Recognition of a Cellulophaga HPt domain by a designed nanobody

Target, an HPt domain-containing protein from Cellulophaga (possibly a single domain of it): MEQPNLNYVNTLADGNQEFLNEFIAIIKKEFPGEVQTYSTGVNTKDHIATADIVHKLKHKFNILGLEKAYGLAVTYEDELREGNFKLDSEFKQILDKITSYLKTI

Starting nanobody: QVQLVESGGGLVQAGGSLRLSCTASGRIDDIVEMAWFRQAPGKEREFLATVFEALNFTYYMDSVKGRFTISRDKGKNTVYLQMDSLKPEDTAVYYCTAIEFGPHYKHYWGQGTQVTVSS

Computed backbone of the complex, before any changes:
């Protein structure tokens, strides 16, 4: 199973610590609310709102180096737009992994 | 494959302005982030500015805040750097960079454009 990491962000900024610190602060600030938006979308069966937040979240998977999670999110977004929530369990596992990772940084 | 071409460099007097541009070509749909770096003679290169699309914020190195403005074409094919109130210490080769999607995250560099600010 792939693990979240900061390699992408460090490559972009050539190891610049001030940028890295700002990135960490922003993602820690934004991610919990996005998880909550996702949970609300699933609980209310609002498949369009759920697809929209999955669209935003997949970009965070990318910048945290989660290639397989990004691919799953691309598929899940398309299925959600058709009303299909079948990847919810797998998607929640990815969100939990990122939540835990952000506590360690 | 992605290629980056910078333009707009040159010689300018202190206090003057220059506008750099960088155009990406090739497989541009995979490009997520573009940035500017610079490298002065005898110094390490510096991460200068980016429009960080994934988190919707713009970053600037402290020494250029308020003087430099980065912007990006909505098509994500071109990034610009407007440089105002130029100082001799801004003399450097300015590089455009781009990074592609996913864990393959190839970091592409342009050839650089020389900016020289005379006192």
């Amino acid at each position: 199973m792939e693990q979240p990491n900061l390699n992408y962000v460090n490559t972009l900024a050539d190891g610049n610590q001030e940028f890295l610190n700002e990135f960490i602060a922003i993602i820690k600030k934004e991610f919990p609310g996005e998880v909550q938006t996702y949970s609300t979308g699933v609980n209310t069966k609002d498949h369009i709102a759920t697809a929209d937040i999955v669209h935003k979240l997949k970009h965070k998977f990318n910048i945290l180096g989660l290639e397989k999670a990004y691919g799953l999110a691309v598929t899940y977004e398309d299925e959600l737009r058709e009303g299909n929530f079948k990847l919810d369990s797998e998607f929640k596992q990815i969100l939990d992994k990122i939540t835990s990772y952000l506590k360690t940084i | 494959q992605v290629q980056l071409v910078e333009s707009g460099g040159g010689l300018v007097q202190a206090g003057g302005s220059l506008r750099l541009s960088c155009t990406a070509s090739g497989r541009i749909d995979d490009i997520v982030e573009m940035a500017w770096f610079r490298q002065a003679p005898g110094k390490e290169r510096e991460f200068l500015a980016t429009v960080f699309e994934a988190l919707n914020f713009t970053y600037y190195m402290d020494s250029v805040k308020g003087r430099f403005t980065i912007s990006r074409d909505k098509g994500k094919n071109t990034v610009y750097l407007q440089m105002d109130s130029l100082k001799p210490e801004d003399t450097a080769v300015y590089y455009c960079t781009a990074i592609e999607f996913g864990p393959h995250y190839k970091h592409y560099w342009g050839q650089g454009t020389q900016v020289t600010v005379s006192s």

The site was largely helical. In the starting complex, the binder's CDR2 covered a hydrophobic patch formed by target L12, F19, F23, I26 and I63. CDR3 reached target Y8, T11 and L12 as well as N62, E67 and Y70, while framework F37 and F47 lay against target A13. All structures and effects on binding were computed, and none has been tested by experiment.

Numbering is sequential along each chain, with no antibody scheme, and residues are the binder's unless marked as the target's. Each round was compared with the parent sequence, the best design up to that point.

1. E33->D in CDR1 and P103->K in CDR3 left predicted binding essentially unchanged. The shorter acid kept its packing on target Y8 and L12 and added a hydrogen bond to Y8, while K103 gave up the proline's contact with target E67. Gain and loss may have cancelled, and the parent sequence was kept.

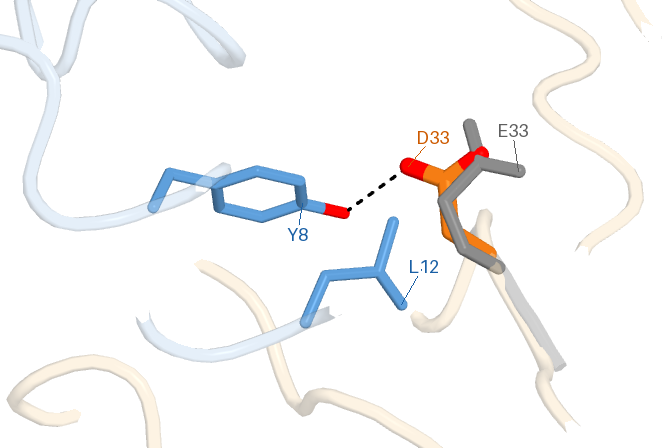
E33->D beside target Y8 and L12, with the old side chain gray, the new one orange and target residues blue. These views use one predicted model apiece and draw its polar contacts as dashes; only those that persist from model to model count as bonds in the text.

2. With I99->V and P103->F, both in CDR3, the design ranked worse. I99 had spanned target Y8, T11 and L12, but the shorter valine reached only Y8. F103 merely grazed target E67, so the added ring apparently offered little in return.

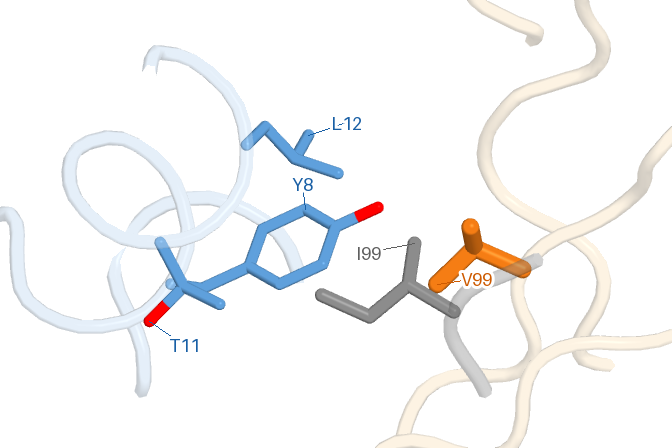
I99->V with target Y8, T11 and L12.

3. The CDR3 replacements I99->L, E100->D and F101->Q were predicted to be highly damaging. No reliable complex emerged. In the parent sequence, F101 had rested on target N62 and Y70 and E100 had made no stable contact, but the harm could not be traced to any one position.

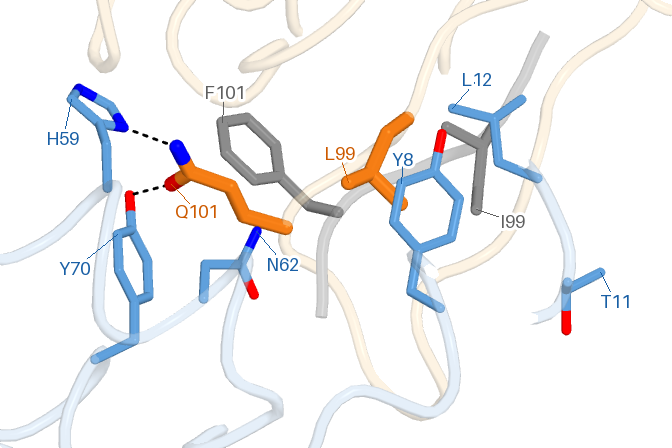
F101->Q and I99->L with target Y8, T11, L12, H59, N62 and Y70.

4. Predicted binding was reduced by I99->V, G102->S and P103->Y in CDR3. Valine again kept only target Y8, while S102 and Y103 just brushed target Y70 and E67, respectively. As in round 2, the loop seemed to surrender packing without gaining a useful substitute.

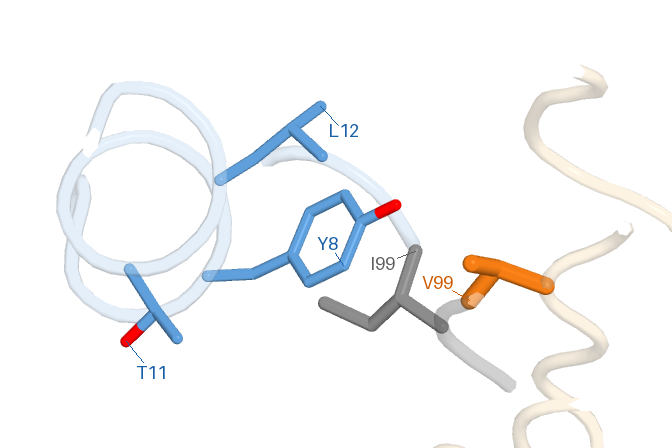
I99->V shown against target Y8, T11 and L12.

5. A35->L in CDR1, with I99->T and P103->G in CDR3, ranked far worse. Leucine packed on target L12, which alanine had scarcely reached, but T99 lost target T11 and L12, and G103 hardly met target E67. Exchanging rigid proline for glycine may also have loosened the loop.

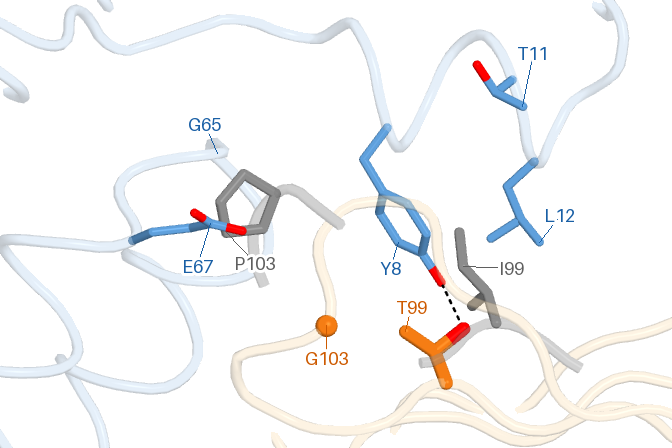
I99->T and P103->G with target Y8, T11, L12, G65 and E67.

6. F52->I in CDR2 and Y105->R in CDR3 were predicted to diminish binding sharply. The F52 ring had sat among target L12, F19, F23 and I63, whereas isoleucine only skimmed L12 and I63. R105 kept target Y8 but lost N7 and T11. An underfilled hydrophobic patch was a plausible cause, though not an isolated one.

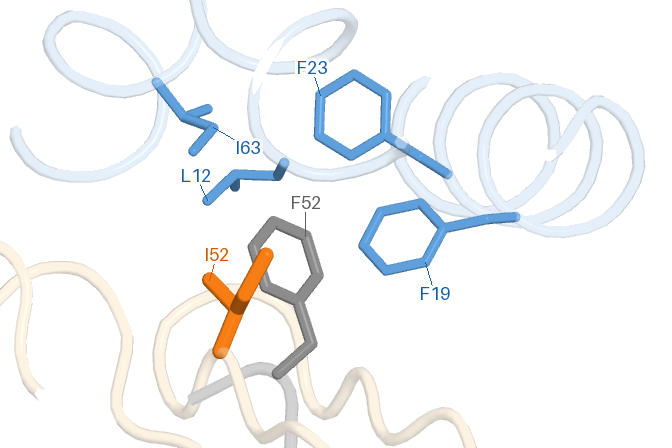
F52->I among target L12, F19, F23 and I63.

7. The variant carrying E100->G and H104->G in CDR3 ranked worse. Neither position had done much at the interface, before or after, so their own contacts did not explain the result. Neighboring P103 lost its packing on target E67, perhaps because the extra glycines made the loop more mobile.

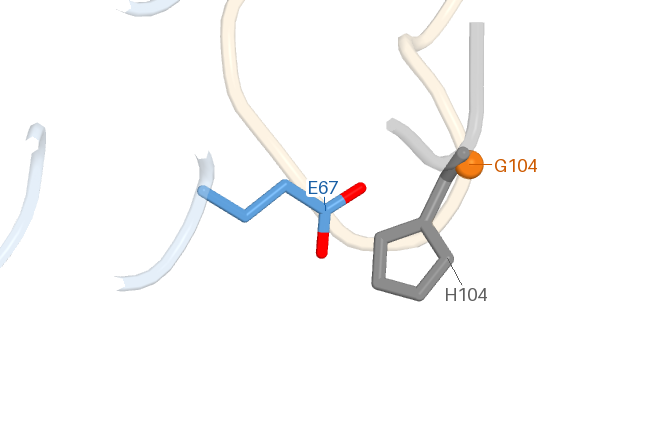
H104->G near target E67.

8. L55->R and F57->G in CDR2, together with F101->Y in CDR3, greatly reduced predicted binding. The complex could not be modeled with confidence. L55 had packed on target F23, I26, K60 and I63, and F57 on target F19, E22 and I26. Adding a charge and removing a ring probably suited this mostly nonpolar surface poorly.

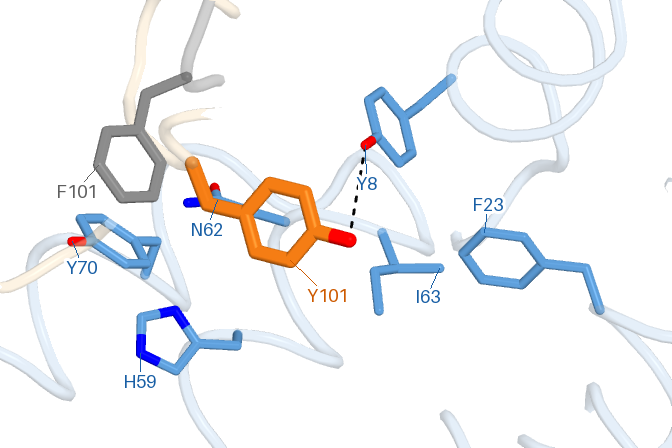
F101->Y with target Y8, F23, H59, N62, I63 and Y70.

9. One replacement in each CDR, V32->L, T50->Q and Y105->H, gave a design that ranked worse. L32 packed on target Y8 and I63, where valine had made only glancing contacts, and Q50 stayed on target F19. H105 kept target Y8 and exchanged N7 and T11 for a hydrogen bond to target N62. E33 lost target L12, but the contacts offered no clear explanation.

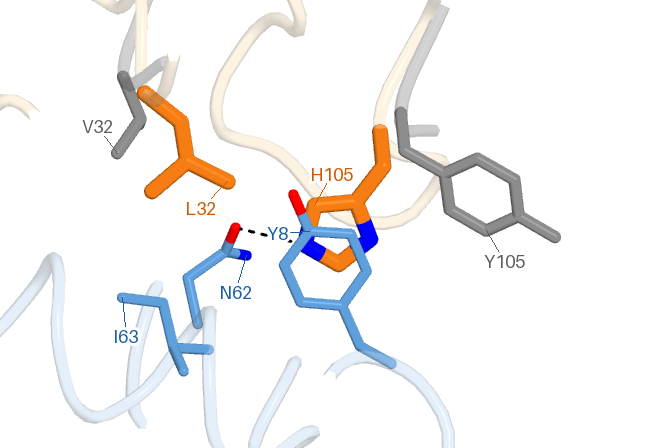
Y105->H and V32->L with target Y8, N62 and I63, the old binder laid onto the new pose.

10. Combining L55->Y in CDR2 with F101->N and Y105->W in CDR3 was predicted to be severely damaging. No dependable binding geometry was found. Tyrosine may have been too bulky for the leucine's place by target F23 and I63, although either CDR3 replacement could equally have been responsible.

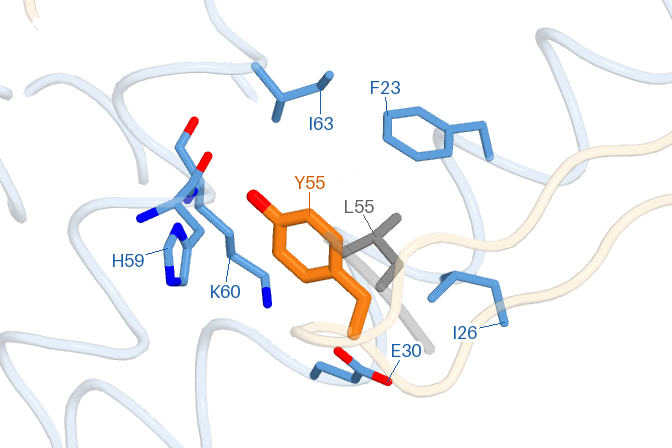
L55->Y with target F23, I26, E30, H59, K60 and I63.

11. I99->S and F101->A in CDR3 improved predicted binding, and both entered the parent sequence. Serine traded the isoleucine's packing for a hydrogen bond to target Y8. Alanine left target Y70 and packed on target Y8, N62 and I63. Meanwhile, V32 reached target I63 and D30 hydrogen-bonded to target Y70. The smaller pair may have let the loops settle closer, though neither replacement was tried alone. F37 lost target A13 and D14, as in several poorer variants, so those contacts appeared dispensable.

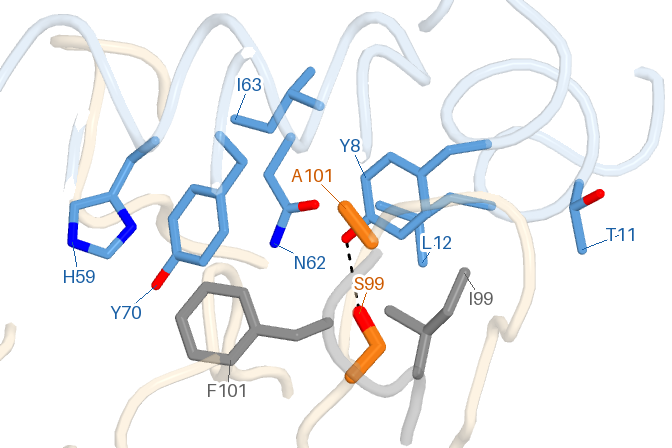
F101->A and I99->S with target Y8, T11, L12, H59, N62, I63 and Y70.

12. D29->S in CDR1, with S99->V and P103->F in CDR3, ranked worse than the new parent sequence. S29 lost faint contacts with target H59 and Y70, and F103 packed on target E67, as proline had. Valine touched target Y8 but could not hydrogen-bond to it, and V32 and A101 both lost that ring. The weakened hold around Y8 was a possible cause.

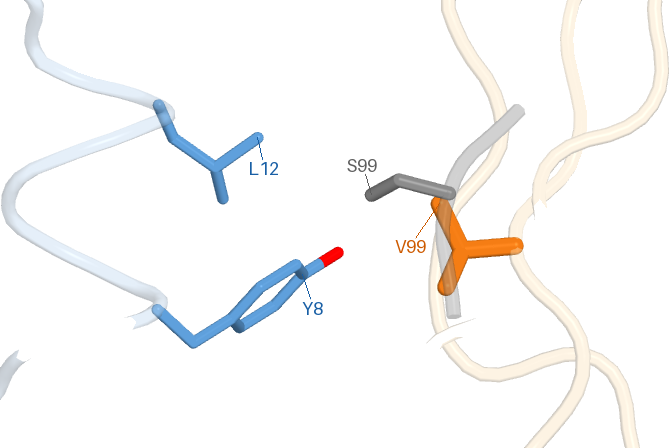
S99->V beside target Y8 and L12.

13. Predicted binding fell steeply with F57->V in CDR2 and G102->A and Y105->T in CDR3. No credible pose was obtained. F57 had covered target F19, E22, F23 and I26, an area valine was unlikely to span. The backbone hydrogen bond from G102 to target N62 and the packing of Y105 on target Y8 and T11 may also have suffered.

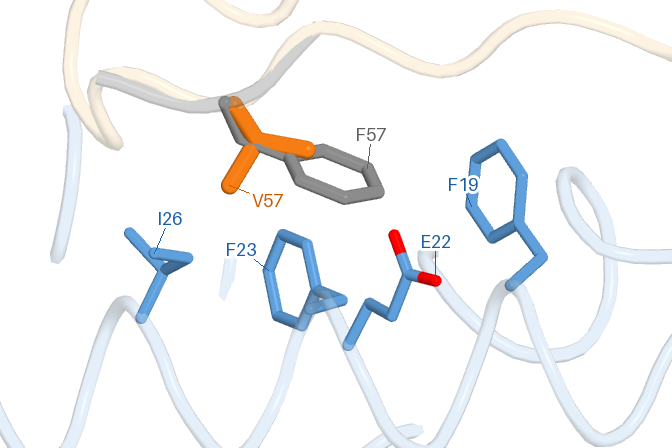
F57->V with target F19, E22, F23 and I26, the variant laid onto the earlier design's pose.

14. F52->W and Y59->S in CDR2, plus G102->P in CDR3, ranked much worse. Tryptophan kept most of the phenylalanine's partners but lost target F19. S59 still touched that residue, yet forfeited the tyrosine's hydrogen bonds to target N16 and E18 and its packing on E18 and E22. Proline, which has no backbone NH, lost the bond to target N62 and lay on target Y8 instead. Any of these losses could have contributed.

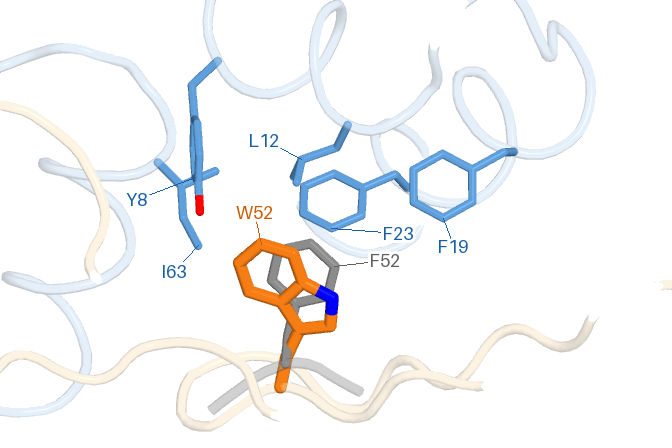
F52->W among target Y8, L12, F19, F23 and I63.

15. F52->G and A54->I in CDR2 and G102->Y in CDR3 were predicted to be strongly damaging. Glycine left position 52 without any lasting contact, and I54 stayed on target H59 but lost the backbone hydrogen bond to target K60. Y102 kept a backbone bond to target N62 and added packing on target E67 and Y70, which apparently could not offset the missing central ring.

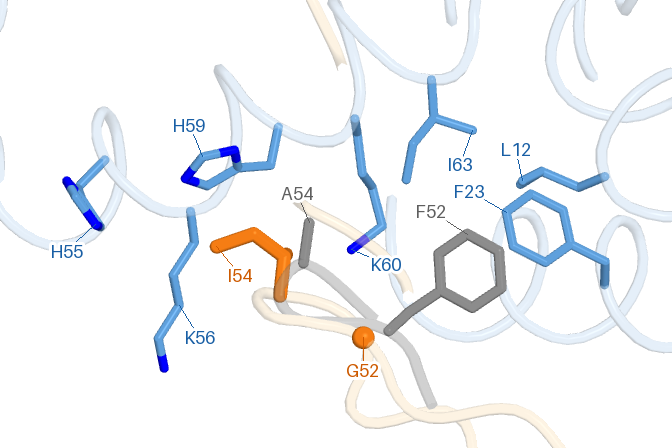
A54->I and F52->G with target L12, F23, H55, K56, H59, K60 and I63.

16. V32->L in CDR1, with A54->E and N56->S in CDR2, was predicted to boost binding, and all three were carried forward. Leucine kept the valine's partners, target Y8, H59 and I63. E54 gave up the backbone bond to target K60, but extended along target H55, K56 and H59 and formed a salt bridge with K56. S56 added a side-chain hydrogen bond to its backbone bond with target E30, and D30 engaged target H59. Better polar complementarity was the likeliest explanation, though the replacements were not separated.

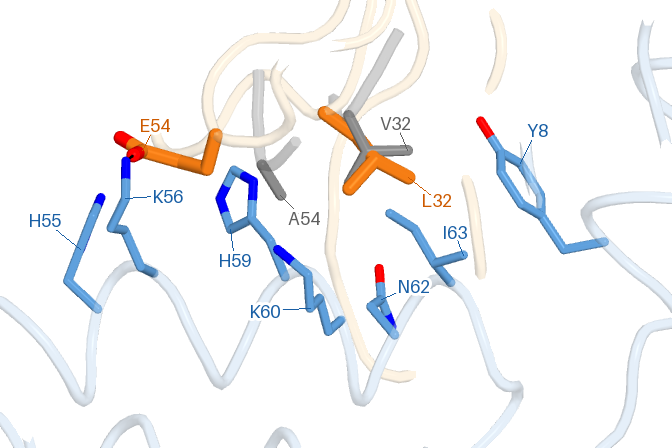
A54->E and V32->L with target Y8, H55, K56, H59, K60, N62 and I63.

17. With E53->W and L55->I in CDR2 and P103->F in CDR3, the design ranked better and became the parent sequence. W53 lost the glutamate's packing on target H59 and found no stable partner. I55 kept target F23 while shifting from target I26 and I27 to K60 and I63. Proline had touched only target Y70, but F103 spread across target N62, G65, L66, E67 and Y70. The same replacement had made far less contact in rounds 2 and 12, so its fit probably depended on the surrounding sequence.

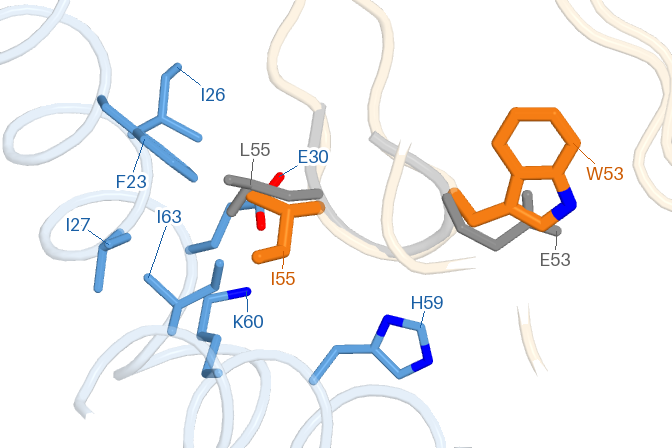
L55->I and E53->W with target F23, I26, I27, E30, H59, K60 and I63.

The best design overall combined the replacements of rounds 11, 16 and 17. It ranked far better than the start, and its interface was predicted with confidence.

Final nanobody: QVQLVESGGGLVQAGGSLRLSCTASGRIDDILEMAWFRQAPGKEREFLATVFWEISFTYYMDSVKGRFTISRDKGKNTVYLQMDSLKPEDTAVYYCTASEAGFHYKHYWGQGTQVTVSS

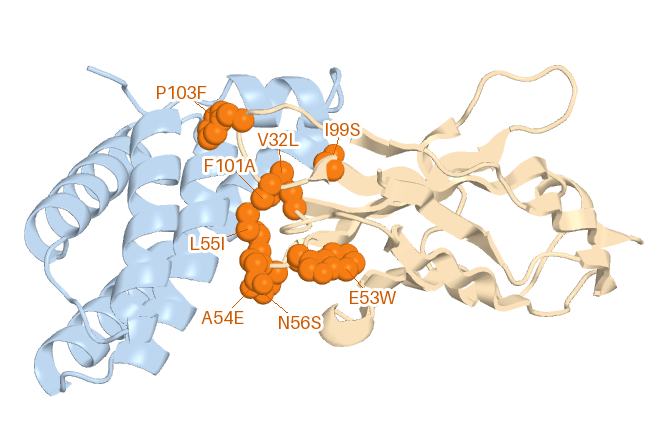
The whole final complex, with the target pale blue, the binder pale orange and side chains that differ from the start as orange spheres.

For this target, the predictions favored a hydrophobic center supplied mainly by CDR2: F52 on target L12 and F23, F57 across target F19, E22, F23 and I26, and a branched aliphatic residue at 55 against target F23 and I63. L32 added packing on target Y8, H59 and I63. At the rim they favored matched polar groups, with E54 at target K56, D30 at target K58 and H59, S56 at target E30, and Y59 at target N16 and E18. Framework D62 remained near target E18, a like-charge pairing whose cost was not explored.

In CDR3, the preferred arrangement was small residues at 99 and 101, a glycine at 102 whose backbone bonded to target N62, and, in that setting, a phenylalanine at 103 reaching target L66, E67 and Y70. The predictions argued against replacing F52, F57 or Y59, putting arginine or tyrosine at 55, placing larger polar residues at 101, or adding glycines to CDR3. Because every round changed several positions at once, these preferences rested on combinations of replacements.